Researcher: What are the two sequences?

Modeller: The target is large ribosomal subunit protein eL18: MGVDIRHNKDRKVRRKEPKSQDIYLRLLVKLYRFLARRTNSTFNQVVLKRLFMSRTNRPPLSLSRMIRKMKLPGRENKTAVVVGTITDDVRILEVPKLKVCALRVSSRARSRILKAGGKILTFDQLALESPKGRGTVLLSGPRKGREVYRHFGKAPGTPHSHTKPYVRSKGRKFERARGRRASRGYKN

The starting binder is a nanobody, numbered sequentially along its chain: QVQLQESGGGLVQAGGSLRLSCAASGTDFSDDDFGWYRQAPGKEREFVATIDDDGNTGYADSVKGRFTISRDNAKNTVYLQMNSLKPEDTAVYYCAVYETDYDTGYYGPNYWGQGTQVTVSS

A model of the two together, with the target as the first chain:
């Protein structure tokens, strides 16, 4: 029952090609690779980088989160850009008029955006309207949500050995019951 | 309890620069959206700049190009770098954190700091 102590995995690996066989995604990569070189735009470089990310690293963006971000001051008439999927959120009652660019939009979210008088762009259409990314707000889904499902602690009795600096959150989870409450085992 | 503490205000001559800081506590800082607002005497509080958790920024037209908002998640601090200051920039500057108003559903700057005075002399 040895502990794996291999330290030879500290390389920074960045994808240069998408793993997907999706022809459309490959064409978008070609387009944004060209744009990133031609325009020197940080926006195009970030879009290109996100096109390489796996679906796990591109969590969906809920409609409610998009609306909140687009309502911040200084974002009037800007295009919300998501390299990923926009999903509906049943908790919101009213969708404002939005201009949106995404890889996918769920059926319900699409219907609600269009019914509100909004517009949905593909990334190739975005490139024609905004080749340098002017007038856009680049959004992502909540990254902490992805980290939570990696929250598979080892079985209880296993030292939560992964919790250290890797984790989920140093301050927050150090208030966990074990070691802090007598009712959960012991307390100093 | 959300607490915001501004600092860095003061007196500066026109054309000069100041950097305001806003230390935040009682929030999950890295997930929160922040803004700077200002209020000149006899006027309503007005928007200056915002920054979201993705690092996207927004600016009022009157400060665009001169002011830069930034954040340091390790220090739980939001900054406002103000360059090329003008006498009309004189105001009390407030840091705010955005939150959904439970009663109305409005997402806005619902928690405020005490403010820091900025005075730009000609």
């Amino acid at each position: 029952m040895g502990v794996d102590i291999r330290h030879n995995k500290d390389r920074k690996v960045r994808r240069k090609e998408p793993k997907s066989q999706d022809i459309y995604l490959r064409l978008l990569v070609k387009l944004y690779r060209f744009l990133a070189r031609r325009t020197n735009s940080t926006f195009n470089q970030v879009v290109l980088k996100r096109l390489f990310m796996s679906r796990t690293n591109r969590p969906p963006l809920s409609l409610s989160r998009m609306i909140r971000k687009m309502k911040l001051p200084g974002r009037e008439n800007k295009t919300a850009v998501v390299v990923g999927t926009i999903t509906d959120d049943v908790r919101i009652l009213e969708v404002p008029k939005l201009k949106v660019c995404a890889l996918r939009v769920s059926s319900r979210a699409r219907s609600r955006i269009l019914k509100a008088g909004g517009k949905i762009l593909t990334f190739d259409q975005l490139a024609l309207e905004s080749p340098k990314g002017r007038g856009t707000v680049l959004l992502s889904g909540p990254r902490k949500g992805r980290e939570v499902y990696r929250h598979f602690g080892k079985a209880p009795g296993t030292p939560h050995s992964h919790t250290k600096p890797y984790v989920r959150s140093k301050g927050r989870k150090f208030e966990r019951a074990r070691g802090r409450r007598a009712s959960r085992g012991y307390k100093n | 309890q959300v607490q915001l503490q501004e600092s860095g205000g003061g007196l500066v001559q026109a054309g000069g620069s100041l950097r305001l800081s806003c230390a935040a506590s009682g929030t999950d800082f890295s997930d929160d959206d922040f803004g700077w607002y200002r209020q000149a005497p006899g006027k309503e509080r007005e928007f200056v700049a915002t920054i979201d958790d993705d690092g996207n920024t927004g600016y009022a037209d009157s400060v665009k190009g001169r002011f830069t908002i930034s954040r340091d998640n390790a220090k739980n601090t939001v900054y406002l770098q103000m360059n090329s200051l003008k006498p009309e920039d004189t105001a009390v500057y407030y840091c705010a954190v955005y939150e959904t108003d439970y009663d109305t559903g409005y997402y806005g700057p619902n928690y405020w700091g005490q403010g820091t005075q900025v005075t730009v002399s000609s």

Researcher: Where do they meet?

Modeller: On a basic patch of the target. Aspartates in the binder's CDR1 and CDR2 pair with target Arg65, Lys69, Arg75 and Lys144, while its aromatic residues cover the loop at Leu72 and Pro73. Every structure and outcome here is computed, not measured. Each step is compared with the parent, the best design so far.

Researcher: Is D31I with Y98L and Y107R a neutral change for binding?

Modeller: No, it is predicted to be very detrimental. The binder sits differently: Ile31 leaves target Lys144, Leu98 keeps Leu72 but loses Pro73, and Arg107 gives up the tyrosine's packing on Arg68 and Leu72. Arginine may be unwelcome on so positive a surface.

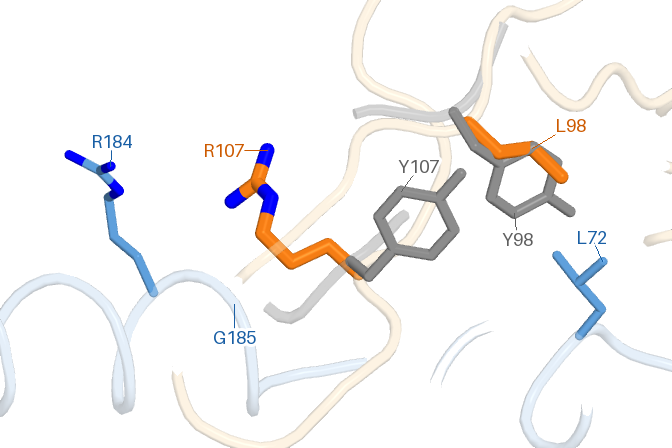
Y107R and Y98L with target Leu72, Arg184 and Gly185, the old binder overlaid on the new pose (old side chains gray, new orange, target blue). The close-ups each come from a single predicted structure, whose polar contacts are dashed; some don't hold up in repeat predictions, and the text doesn't count them.

Researcher: Do D28N, N56D and Y98L increase binding, decrease it or leave it unchanged?

Modeller: They decrease predicted binding sharply, leaving no reliable pose. In the parent, Asp28 pairs with target Lys144, Asn56 hydrogen-bonds to the Leu138 backbone, and Tyr98 covers Leu72 and Pro73. Aspartate lacks asparagine's side-chain donor, which may matter.

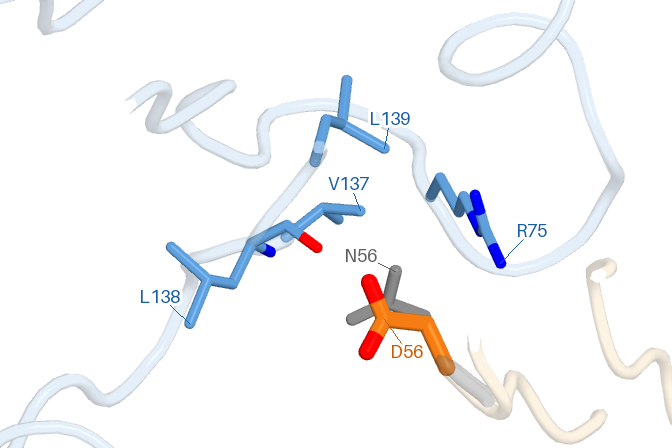
N56D overlaid on the parent's pose, near target Arg75, Val137 and Leu138.

Researcher: Is the D52N, Y59F, Y107F variant a weaker or stronger partner?

Modeller: Much weaker, the prediction suggests. In a different pose, Phe107 still lies against target Arg68 and Leu72, and Phe59 grazes Gly74. Neutral Asn52 loses the salt bridge to Arg75, the likeliest cost.

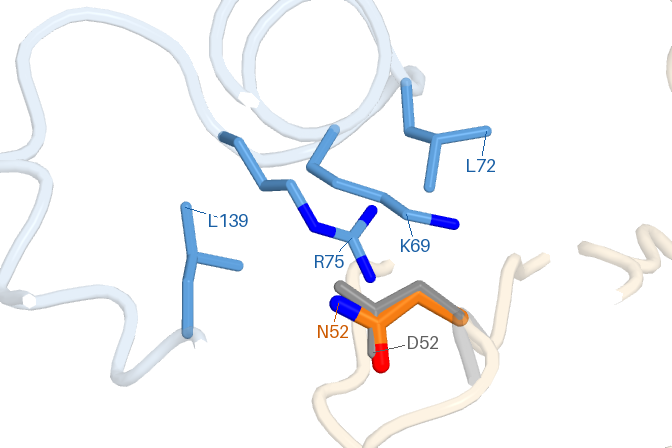
D52N with target Lys69, Leu72 and Arg75, the old binder overlaid on the new pose.

Researcher: Can T50R, Y59V and Y107L be regarded as beneficial?

Modeller: No, they are modelled as highly detrimental, and the binder cannot be placed with confidence. Tyr59 has no stable contact to lose, but Thr50 in CDR2 rests on target Pro73, where a long, positive side chain probably fits badly. The ring at binder position 107 goes too.

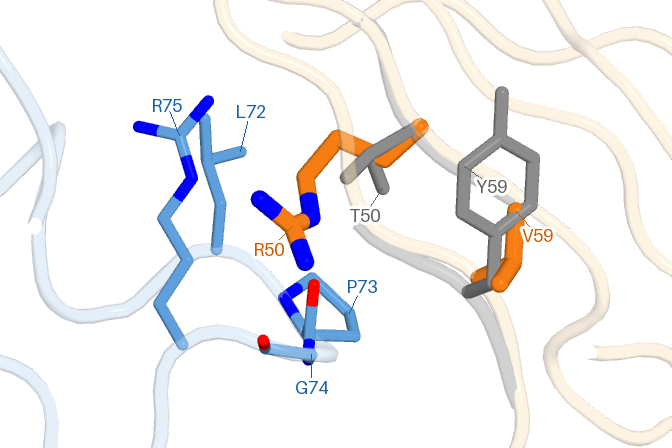
T50R and Y59V overlaid on the parent's pose, near target Pro73 and Gly74.

Researcher: Characterise the outcome of D31N, Y98R and Y107F.

Modeller: Severely impaired binding is predicted, with no dependable pose. Asp31, which lies against target Lys144, loses its charge. CDR3's Tyr98 covers nonpolar Leu72 and Pro73, plausibly a poor setting for arginine.

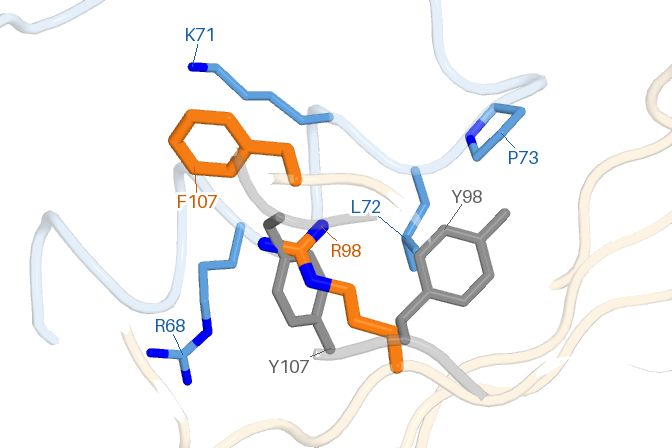
Y107F and Y98R overlaid on the parent's pose, near target Arg68, Leu72 and Pro73.

Researcher: Does the D54E, Y102H, Y107T variant gain or lose affinity?

Modeller: It gains predicted affinity and becomes the parent. The pose shifts, and Glu54 in CDR2 keeps the hydrogen bonds to target Ser140 while adding a salt bridge to Arg50 and packing on Leu139. These may outweigh the packing lost at binder position 107, though no mutation is isolated. His102, like the tyrosine it replaces, makes no lasting contact.

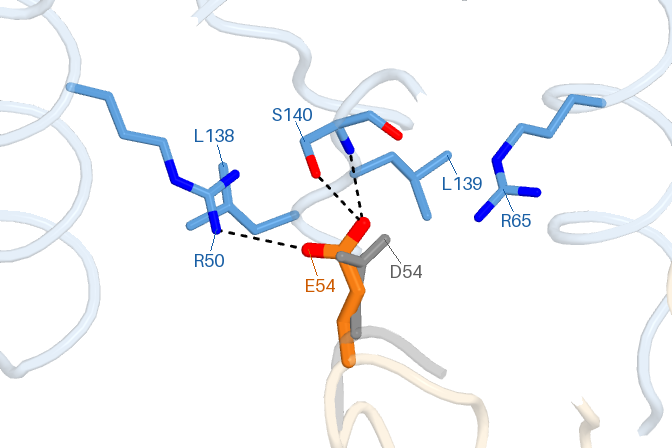
D54E with target Arg50, Leu139 and Ser140.

Researcher: Are S30G, T50L and T100S neutral?

Modeller: No, the computed effect is strongly detrimental. Binder positions 30 and 100 only brush the target, before and after. Thr50, however, now hydrogen-bonds to the target's Pro73 backbone in the parent, which leucine's side chain cannot do. Leu50 meets Leu72 instead and the binder shifts. Asp31 gains a salt bridge to target Arg65, but Phe47 leaves Gly74, and Glu54 loses Leu139 and the Ser140 backbone.

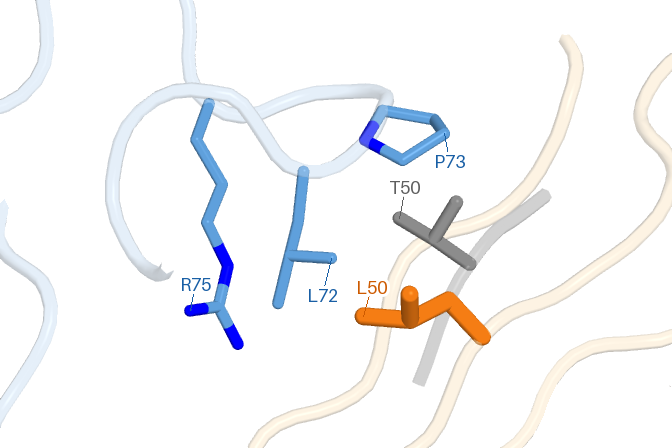
T50L with target Leu72, Pro73 and Arg75.

Researcher: Classify the effect of G58F, D103E and Y106N.

Modeller: Greatly decreased binding is expected. Phe58 presses on target Pro73 and Gly74, which glycine only skims, and its bulk may displace the binder: Thr50 and Asn56 lose hydrogen bonds to Pro73 and Arg75. Asn106 also gives up most of the tyrosine's contact with target Lys71. Binder position 103 stays clear of the interface.

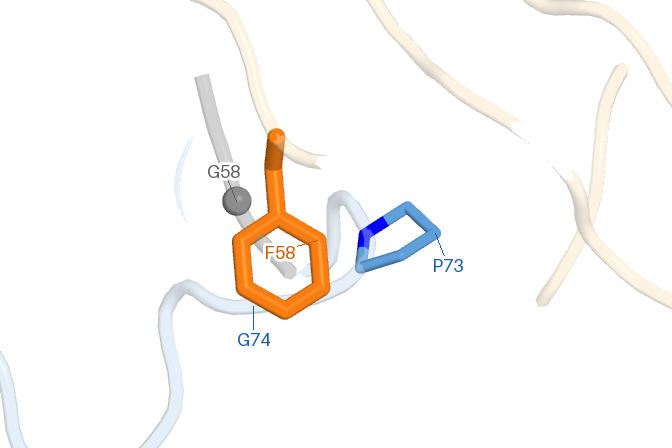
G58F with target Pro73 and Gly74.

Researcher: Do G58L, H102L and Y106G make a weaker or stronger partner?

Modeller: A far weaker one in the model, with no credible pose. His102 has no regular contact to lose. Leu58 again puts bulk beside target Pro73 and Gly74, and Gly106 removes the ring lying on Lys71; either could be responsible.

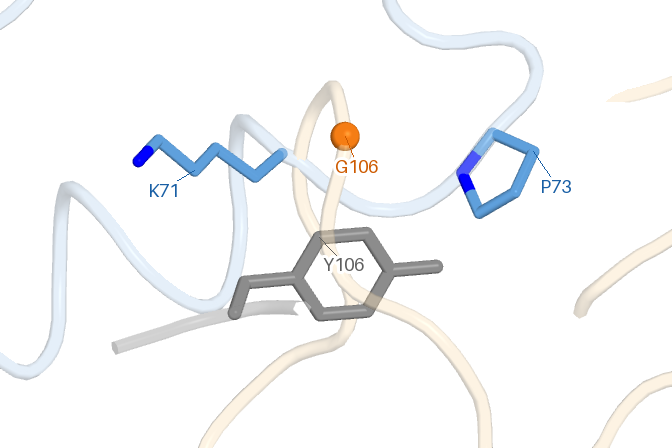
Y106G overlaid on the parent's pose, near target Lys71 and Pro73.

Researcher: Do E54Q, N56S and Y106L benefit engagement of the target?

Modeller: No, they are predicted to be detrimental. Gln54 still hydrogen-bonds to target Arg50 and Ser140, but without the charge pairing or Leu139 packing. Shorter Ser56 keeps its backbone bond to Arg75 and loses Val137 and Leu138, while Leu106 only grazes Arg68 and Lys71. The losses probably add up.

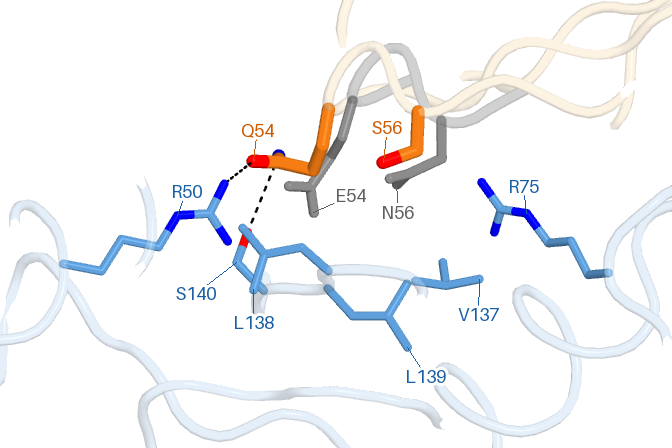
E54Q and N56S with target Arg50, Val137, Leu138 and Ser140.

Researcher: How would you characterise D33E, T50P and Y106R?

Modeller: Predicted binding is badly impaired, and the pose is uncertain. The parent's Asp33 bridges target Arg68 and Lys69, a fit that longer glutamate may spoil. Pro50 lacks the hydroxyl for bonding to target Pro73, and Arg106 replaces the ring on Lys71 with a like charge.

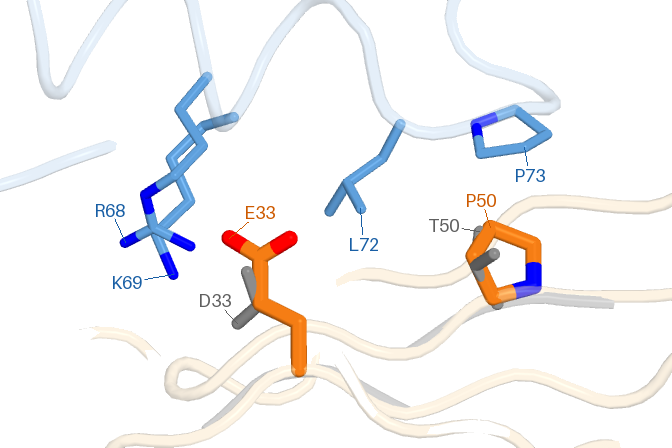
D33E and T50P overlaid on the parent's pose, near target Arg68, Lys69 and Pro73.

Researcher: Is affinity gained or lost with D52R, D53N and Y59N?

Modeller: A large loss is predicted, without a trustworthy pose. Tyr59 merely skims target Gly74, but Asp52 pairs with Arg75, and Asp53 with Arg65 and Lys69. Reversing one charge and removing the other probably undoes CDR2's attraction to the site.

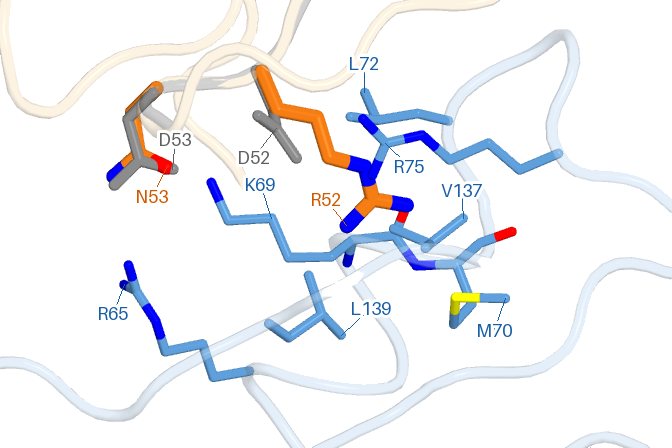
D52R and D53N overlaid on the parent's pose, near target Arg65, Lys69 and Arg75.

Researcher: Is the combination of D33S, T57S and G58Q neutral?

Modeller: No, it is modelled as very harmful, and no convincing pose emerges. Thr57 has only glancing contacts. Ser33 cannot form the salt bridges to target Arg68 and Lys69, and Gln58 may crowd Pro73 and Gly74.

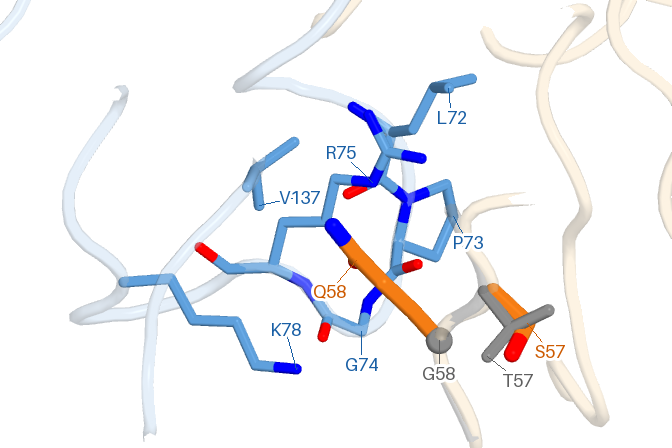
G58Q and T57S overlaid on the parent's pose, near target Pro73, Gly74 and Arg75.

Researcher: How do S30W, D33S and D103L affect binding?

Modeller: They decrease it in the prediction. Trp30 and Leu103 find no stable contact. Ser33 stays against target Leu72 but trades two salt bridges for a hydrogen bond to Lys69, while the shifted binder pairs Asp31 with Arg65. A pose survives D33S here, suggesting that the mutations at 57 and 58 contributed to the previous step's larger loss.

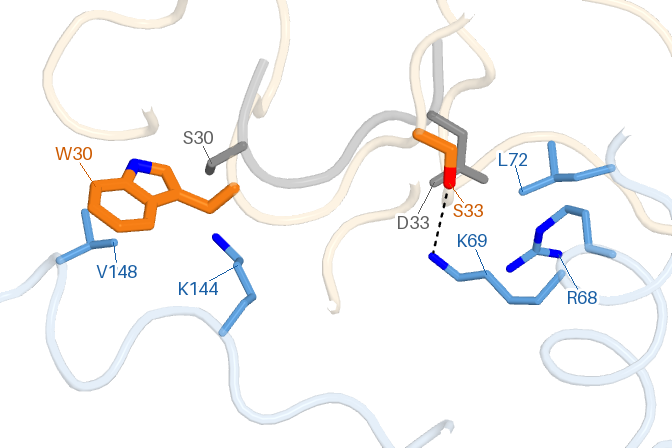
D33S and S30W with target Arg68, Lys69, Leu72 and Lys144.

Researcher: Is the T50L, Y59F, T100S variant weaker or stronger?

Modeller: Weaker, according to the model. Phe59 loses a faint contact with target Gly74, and Ser100 remains peripheral. Leu50 again swaps the Pro73 hydrogen bond for packing on Leu72, and Phe47 and Glu54 lose the same contacts as before. That points to T50L, although T100S accompanies it both times.

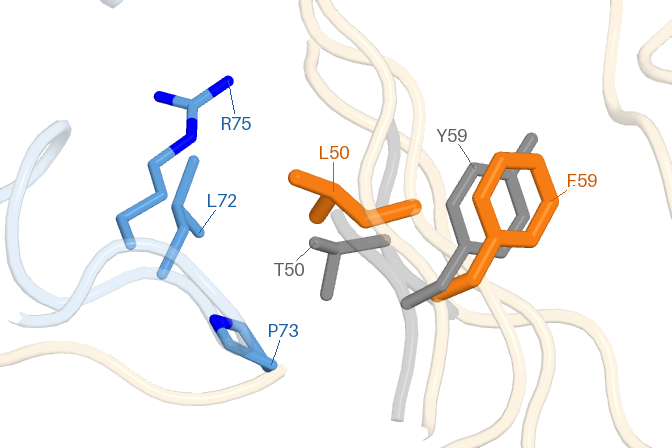
T50L and Y59F with target Leu72, Pro73 and Arg75.

Researcher: Can E54D, G105Y and T107Y be considered beneficial?

Modeller: Yes, they are predicted to be beneficial, and this variant becomes the parent. Asp54 keeps glutamate's contacts with target Arg50, Leu139 and Ser140, so charge seems to matter more than length. In CDR3, Tyr105 now packs against target Leu93, and the restored Tyr107 against Ile67, Arg68 and Lys71. Neither earlier residue had a lasting contact, so the rings together probably explain the gain.

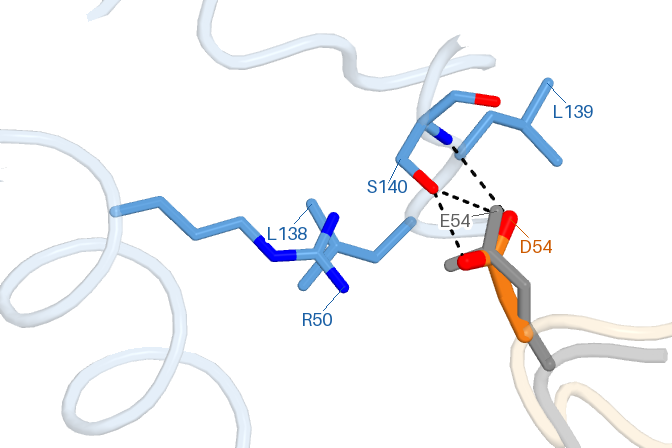
E54D with target Arg50, Leu139 and Ser140.

Researcher: Characterise the outcome of N56G, T100R and Y105H.

Modeller: Heavily impaired binding is expected. Gly56 keeps the backbone bond to target Arg75 but loses Val137 and Leu138, and His105 leaves Leu93. Where threonine made no firm contact, Arg100 sits close to target Arg65 and Arg68 and probably repels them. The shifted binder gains some contacts, including an Asp54 salt bridge to Arg65, but loses others, such as Tyr107 on Ile67.

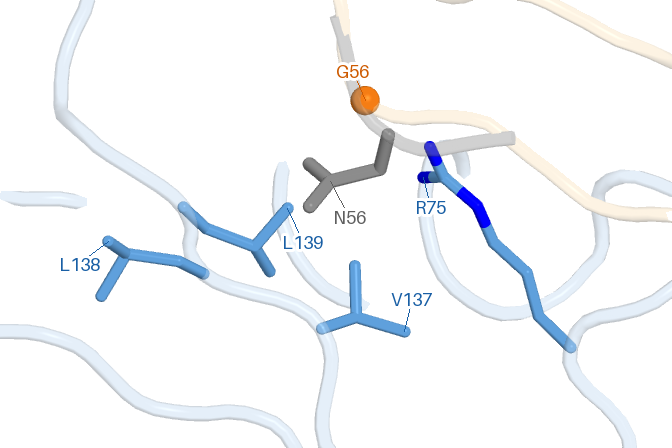
N56G with target Arg75, Val137 and Leu138.

Researcher: Which design is best overall?

Modeller: The parent formed by E54D, G105Y and T107Y: QVQLQESGGGLVQAGGSLRLSCAASGTDFSDDDFGWYRQAPGKEREFVATIDDDGNTGYADSVKGRFTISRDNAKNTVYLQMNSLKPEDTAVYYCAVYETDHDTYYYGPNYWGQGTQVTVSS

It has a confidently modelled interface and is predicted to bind far better than the start. Only Y102H and G105Y distinguish the two, since positions 54 and 107 have reverted. Tyr105 adds a direct contact; any contribution from His102 is unexplained by the contacts.

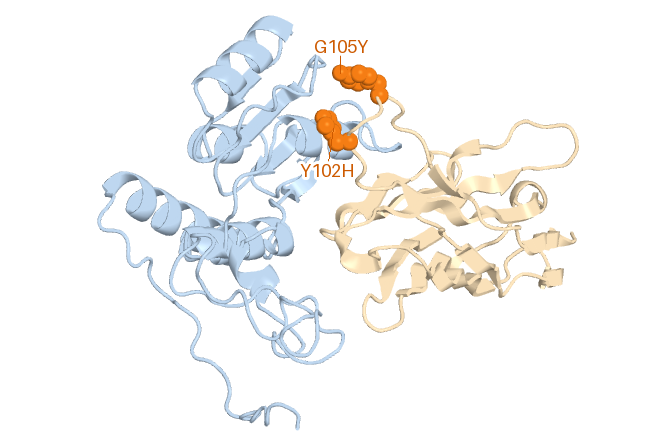
The final complex, target pale blue and binder pale orange, with side chains that differ from the start as orange spheres.

Researcher: What does this target want from a binder?

Modeller: The predictions favor acidic side chains facing its basic ones: binder Asp31 at target Arg65, Asp33 at Lys69, Asp52 at Arg75, Asp53 at Arg65 and Lys69, and either acid at position 54 for Arg50 and Ser140. Binder Thr50 and Asn56 supply compact hydrogen-bonding groups for the target backbone at Pro73 and Leu138. Aromatic rings provide the packing: binder Phe47 and Tyr98 on the loop around Pro73, Tyr105 on Leu93, and Tyr107 on the helix around Arg68.

Because the mutations come in groups, individual roles remain inferences. The predictions argue against adding arginine near this site, neutralising the paired acids, enlarging binder Thr50 or Gly58, or shortening Asn56.